# Reading a minibinder interface, one side chain at a time

Our target is a colicin D immunity protein domain-containing protein from Clostridia, possibly just one domain of it. We start from a 72-residue minibinder.

Target sequence: MDNNEIEILVNKLEDFISGKDRTLTIAGEIEVALDRLFSDNDEIQDYATYFASYRPSGGEYLYDEKTMAKKSEYLLKIIKEKHKNL

Starting design: NNEENLSPEEKQELKHARRILGYAVKKMIEDGKTDDEVIAALEKVRDAKAKEGEPFFVQAAQELIDKVKAAQ

Co-folded model of the target and the binder:
Amino acid sequence: MDNNEIEILVNKLEDFISGKDRTLTIAGEIEVALDRLFSDNDEIQDYATYFASYRPSGGEYLYDEKTMAKKSEYLLKIIKEKHKNL
Amino acid sequence: NNEENLSPEEKQELKHARRILGYAVKKMIEDGKTDDEVIAALEKVRDAKAKEGEPFFVQAAQELIDKVKAAQ
Repeated sequence: MDNNEIEILVNKLEDFISGKDRTLTIAGEIEVALDRLFSDNDEIQDYATYFASYRPSGGEYLYDEKTMAKKSEYLLKIIKEKHKNL
Repeated sequence: NNEENLSPEEKQELKHARRILGYAVKKMIEDGKTDDEVIAALEKVRDAKAKEGEPFFVQAAQELIDKVKAAQ
């Protein structure tokens, strides 16, 4: 159950990183998934804040596509280390 | 609003608004903005979001305004 939900999150992160999907829709889905799956992890909760503060074109105090994709790479590494059977 | 009376969706919307504005305030302070400049920016956001009918952004902005004023 948790493993399937984490696999779905990983797939969304991979789509974001590759540029296949960098919409606000996927960013919101990732934020909600991080809240649900990693509520007790302060480091990962910082990434929920970053996805909330993401806009494809960027903006004042907002992350653009490039910056958020790089942060997503680090997040994906953290998640995969915690759940090595993914 | 009393958070205990919010639906799960409403709780998420408020959390989302708090994240965005809280992070923006953090970055303003890192950029050397004064407390007055931070408050003015938050008041601008609050007023714009009120016109747009976004009550959770209004609440998050006001909470941060109050917090900055209390720390002065």

The binder lays its first helix across the target. At one end, its Gln12, Lys15, His16 and Arg19 face the target's Glu31, Val32 and Asp35. In the middle, its Ile20 rests on target Ala52, and its Tyr23 on target Thr49, Tyr50 and Tyr63. At the far end, its Ala24, Lys27, Met28 and Asp31 gather around target Tyr61.

All structures and binding effects here are computed, not measured. Each variant carries one mutation in the binder and is compared with the incumbent, the best design so far.

## H16R

H16R seems to diminish predicted affinity sharply. His16 hydrogen-bonds to the target's Glu31 and touches its Ala52. Arginine could in principle pair with the glutamate, but the variant has no reliable modelled placement, so its contacts cannot tell us why it fails.

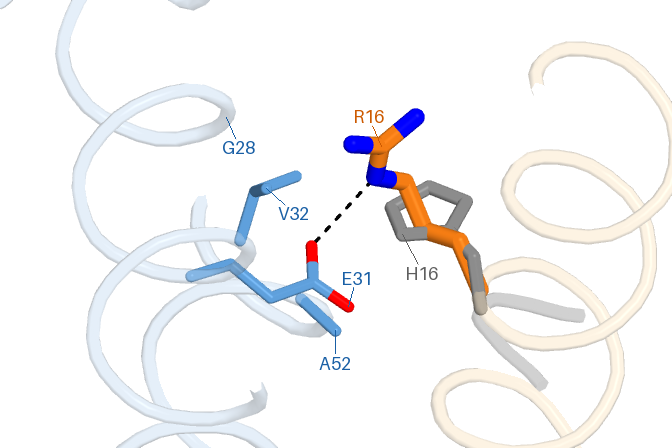
H16R near target Glu31, Val32 and Ala52, with the old side chain gray, the new one orange and target residues blue. The close-ups each come from a single predicted structure, whose polar contacts are dashed; the description keeps to bonds found in a majority of the models.

## Q12E

For Q12E, predicted binding worsens greatly. Gln12 lies against target Val32 and hydrogen-bonds to target Asp35. The variant's position is uncertain, but a negative charge beside Asp35 and Glu31 would plausibly be repelled.

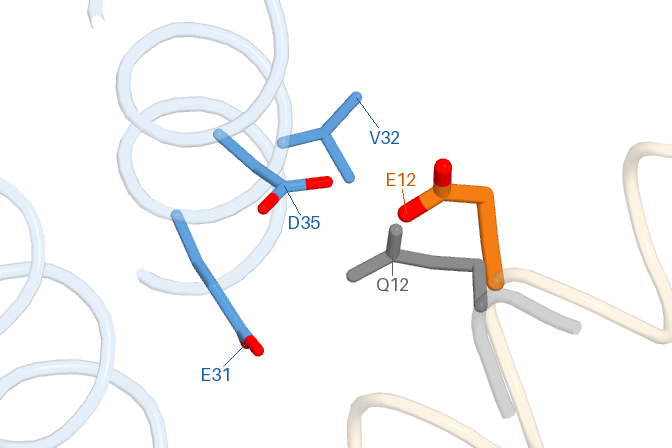
Q12E beside target Glu31, Val32 and Asp35.

## R19N

R19N renders the binder far less potent in the prediction. Arg19 forms salt bridges with the target's Glu31 and Asp35, hydrogen-bonds to its Gln45, and lies along its Ala48, Thr49 and Ala52. No dependable complex emerges with asparagine, which presumably lacks both the reach and the charge for this job.

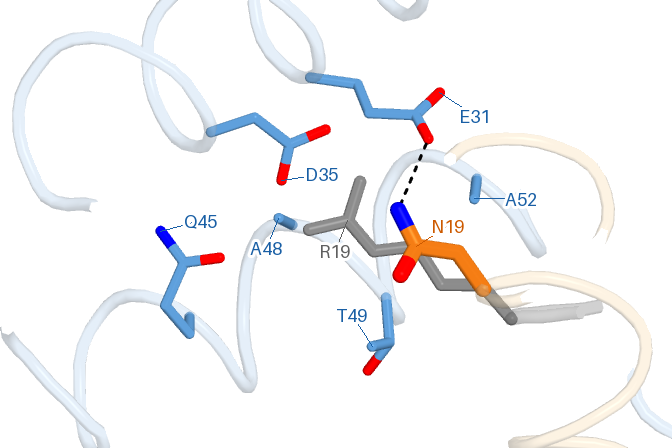
R19N among target Glu31, Asp35, Gln45, Ala48, Thr49 and Ala52.

## A24G

With A24G in place, the binder is predicted to underperform the incumbent. Ala24 touches target Tyr61 from within the helix, and the glycine variant cannot be placed with confidence. Glycine removes the contacting methyl group and tends to destabilize helices; either effect could matter.

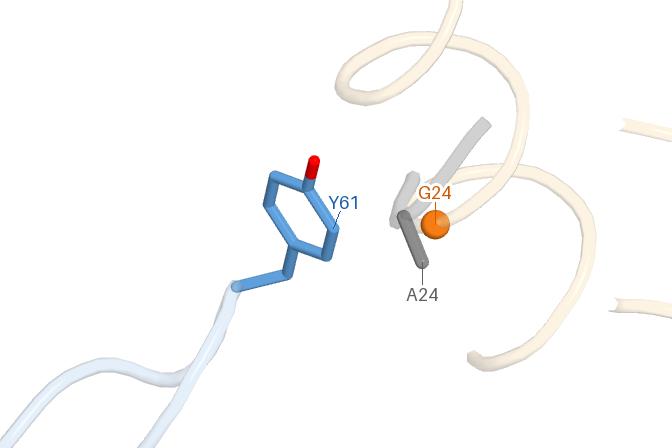
A24G next to target Tyr61.

## Y23H

With Y23H, the binder is expected to bind much more avidly. Like tyrosine, His23 sits against target Thr49 and Tyr63 and hydrogen-bonds to Tyr63, but it gives up the contact with target Tyr50. The smaller ring may fit more comfortably, though the contacts alone do not explain so large a gain. Y23H is carried forward.

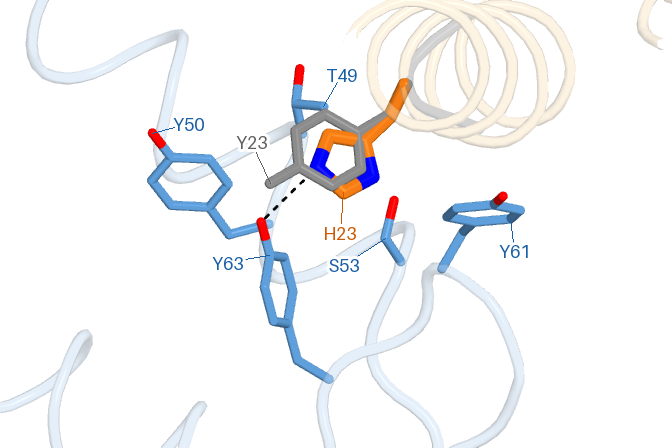
Y23H among target Thr49, Tyr50, Ser53, Tyr61 and Tyr63.

## H16R with His23 present

On this new background, H16R seems to lower predicted affinity. Arg16 turns histidine's hydrogen bond to target Glu31 into a salt bridge, but loses touch with target Ala52. The added charge apparently cannot make up for the fit of the compact ring.

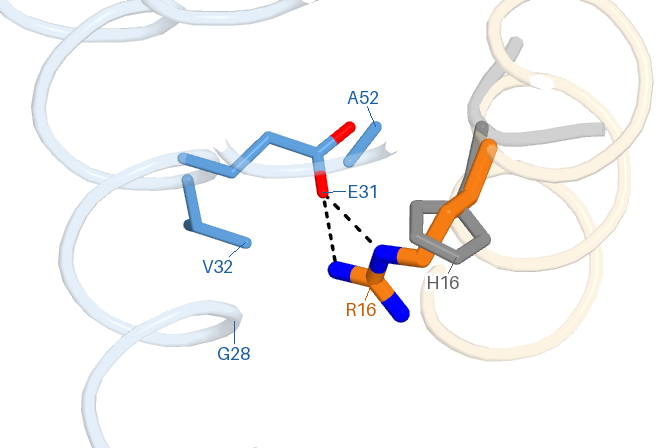
H16R near target Gly28, Glu31, Val32 and Ala52.

## H23Q

For H23Q, modelled binding worsens. Glutamine keeps the contact with target Thr49 and the hydrogen bond to target Tyr63, but no longer nestles against Tyr63. Taken with the tyrosine result, this suggests that the site prefers a ring, and a small one.

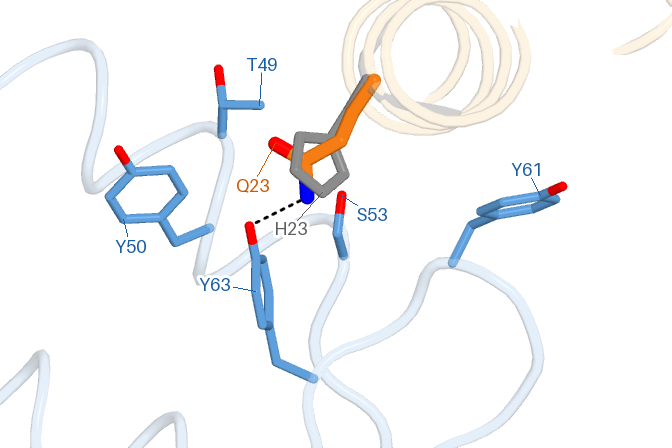
H23Q among target Thr49, Tyr50, Ser53, Tyr61 and Tyr63.

## Q12I

Q12I renders the binder more potent in the prediction. In the incumbent, Gln12 no longer hydrogen-bonds to target Asp35 and only leans on target Val32. Isoleucine keeps that contact, and the binder's Arg19 now also presses against Asp35. A hydrophobic side chain is probably the better partner for valine, and it brings no negative charge as glutamate did. Q12I joins the incumbent.

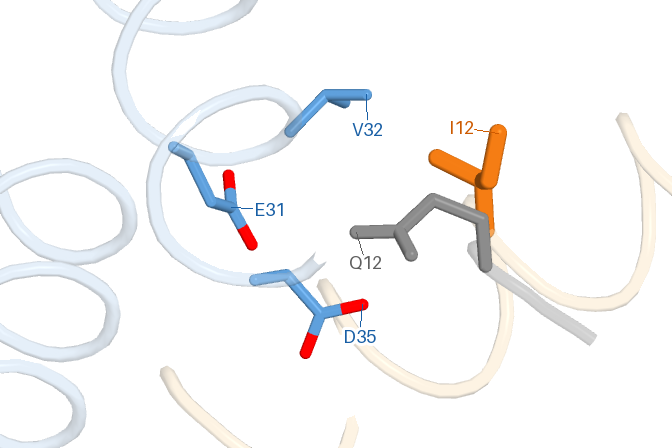
Q12I beside target Glu31, Val32 and Asp35.

## R19K

With R19K in place, the binder falls short of the incumbent in predicted binding. Lysine preserves the salt bridges to target Glu31 and Asp35, but loses the hydrogen bond to target Gln45 and the close fit against Asp35. A new hydrogen bond from the binder's His23 to the backbone of target Tyr61 does not compensate. Charge seems to be only part of the requirement, since arginine's broad guanidinium group can engage more partners at once.

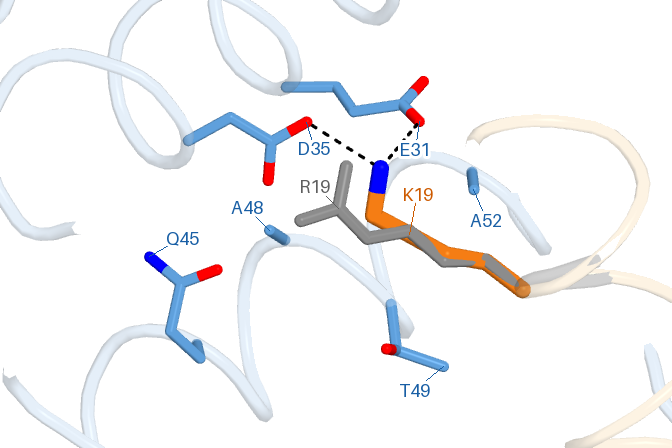
R19K among target Glu31, Asp35, Gln45, Ala48, Thr49 and Ala52.

## H16K

With H16K, we expect much less avid binding. The mutation removes the ring that spans target Glu31 and Ala52, and no trustworthy arrangement is found for the variant. Like arginine, lysine is long, flexible and charged, and may simply be the wrong shape here.

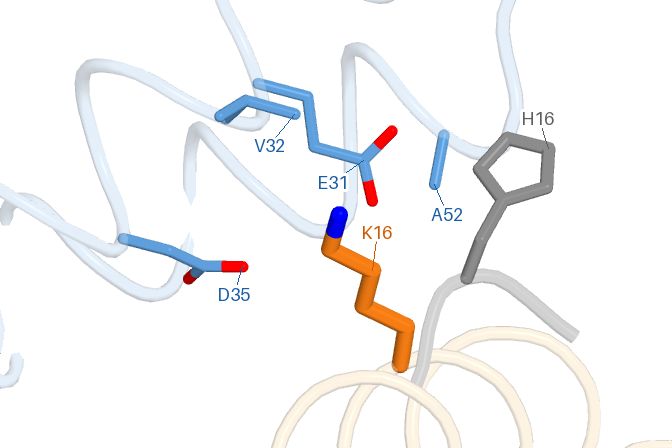
H16K near target Glu31, Val32, Asp35 and Ala52.

## H16R with Ile12 and His23 present

Here H16R seems to cut predicted affinity steeply. Arginine again gains a salt bridge to target Glu31 and loses target Ala52. This time the binder's Arg19 also loses its snug contact with target Asp35, so the mutation may be disturbing an important neighbor.

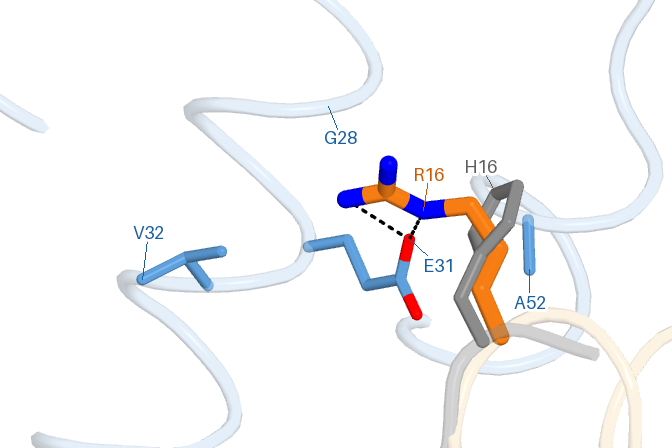
H16R near target Gly28, Glu31, Val32 and Ala52.

## I20Q

For I20Q, predicted binding improves. Ile20 merely rests on target Ala52. Glutamine keeps that contact, hydrogen-bonds to the Ala52 backbone and reaches target Leu62, while the binder's His23 gains a hydrogen bond to target Ser53. An exposed backbone group is a polar partner that isoleucine cannot use, which may explain the gain. I20Q is carried forward.

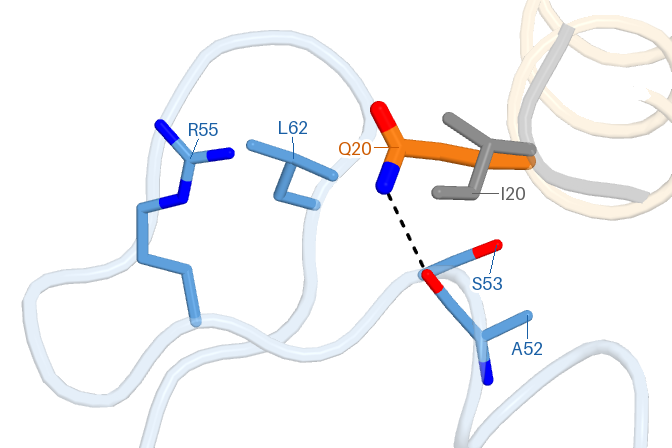
I20Q near target Ala52, Ser53, Arg55 and Leu62.

## K27L

K27L leaves the binder about as potent as before in the prediction. Leucine lies against target Tyr61, as lysine does. Elsewhere, the binder's His23 trades target Ser53 for Tyr50, and its Ala24 loses contact with Tyr61. These shifts bring no apparent net benefit, and Lys27 stays.

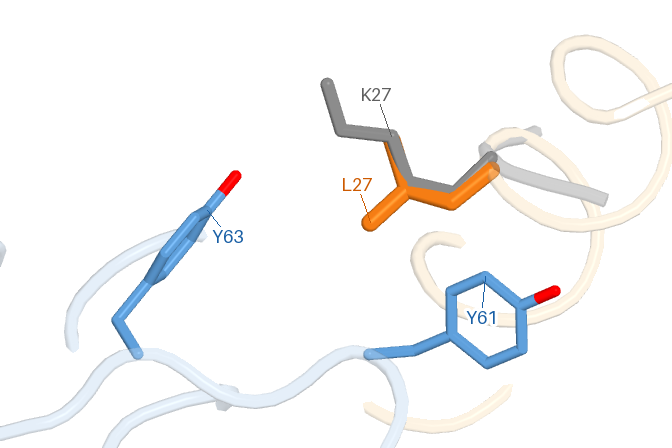
K27L beside target Tyr61 and Tyr63.

## K15E

With K15E in place, the binder is predicted to fall far behind the incumbent. Lys15 lies against target Asp35 and forms a salt bridge with it. The variant yields no credible complex, but reversing the charge would be expected to turn that attraction into repulsion.

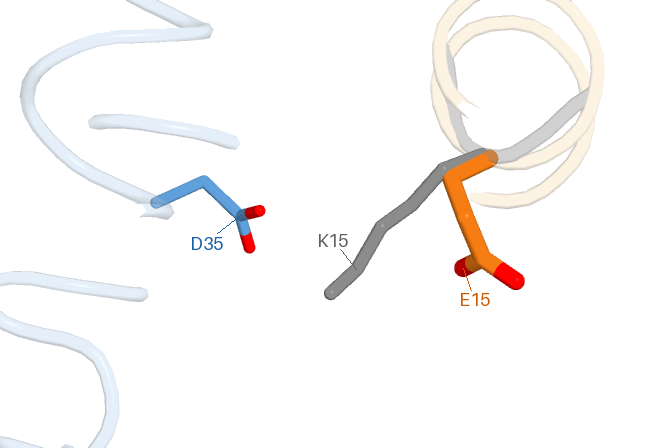
K15E near target Asp35, with the variant laid onto the earlier design's pose.

## K33H

With K33H, the binder is expected to bind much as before. Lys33, in a binder loop, only grazes target Tyr61, whereas histidine hydrogen-bonds to it. A bond at the rim probably competes with water and earns little. The incumbent stands.

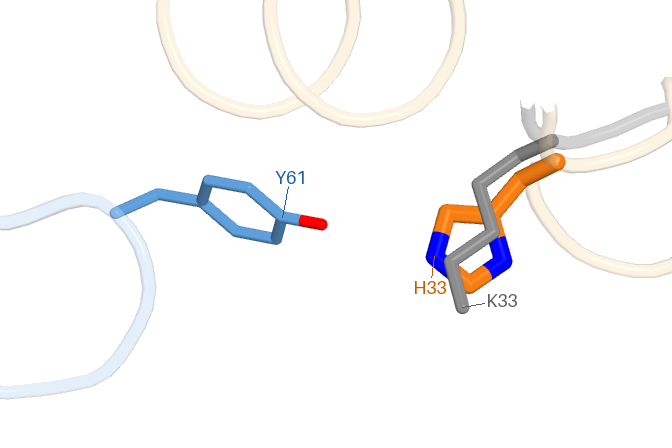
K33H near target Tyr61.

## K33L

K33L seems to leave predicted affinity intact. Leucine, like lysine, hardly reaches target Tyr61. Charged, polar and hydrophobic residues all fare alike here, suggesting that this position contributes little. Lys33 stays.

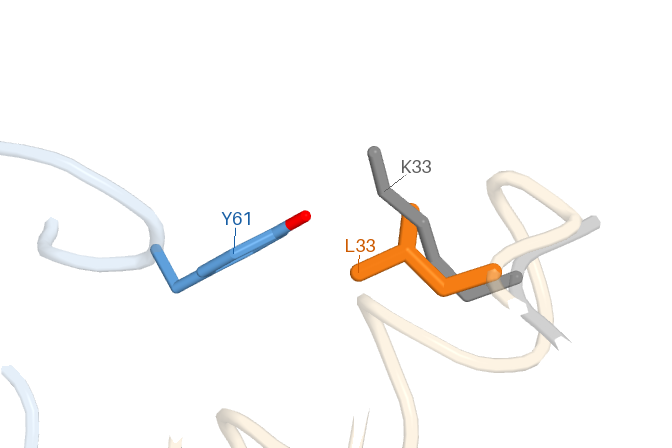
K33L near target Tyr61.

## M28Q

For M28Q, modelled binding holds about level. Glutamine lies against target Tyr61 as methionine does, so this contact may depend more on side-chain size than on polarity. Met28 is retained.

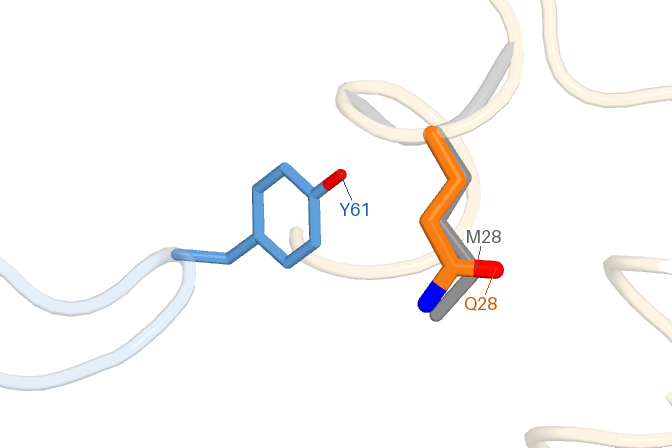
M28Q beside target Tyr61.

## What this target wants

The best design combines Y23H, Q12I and I20Q. It is predicted to bind far better than the starting design, with a confidently modelled interface.

Final design: NNEENLSPEEKIELKHARRQLGHAVKKMIEDGKTDDEVIAALEKVRDAKAKEGEPFFVQAAQELIDKVKAAQ

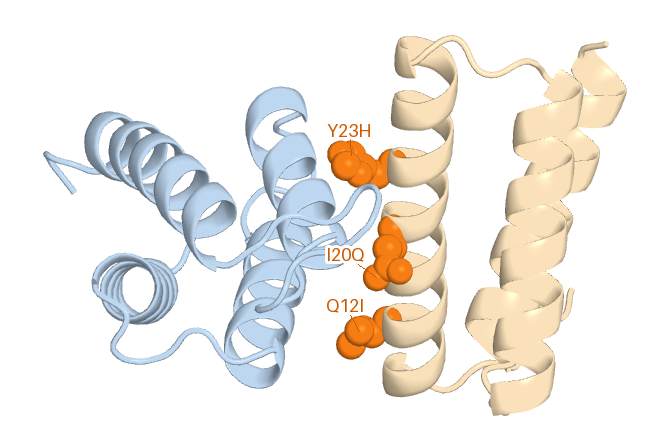
The final complex, with the target pale blue, the binder pale orange and side chains that differ from the start as orange spheres.

At the target's acidic patch, Glu31 and Asp35, the predictions favor lysine at binder position 15 and arginine at 19, where even lysine falls short. Position 16 does best with histidine, which spans target Glu31 and Ala52. Position 12 favors hydrophobic isoleucine against target Val32.

In the middle of the site, the predictions favor glutamine at binder position 20, bonding to the backbone of target Ala52. At 23 they favor histidine's small polar ring among target Thr49, Ser53 and Tyr63. Around target Tyr61, alanine is preferred to glycine at binder position 24, while positions 27, 28 and 33 tolerate the mutations tried without benefiting from them.

The changes to avoid, by these predictions, are negative charge at binder positions 12 and 15, a short neutral side chain at 19, and long basic side chains at 16, even when one makes a salt bridge.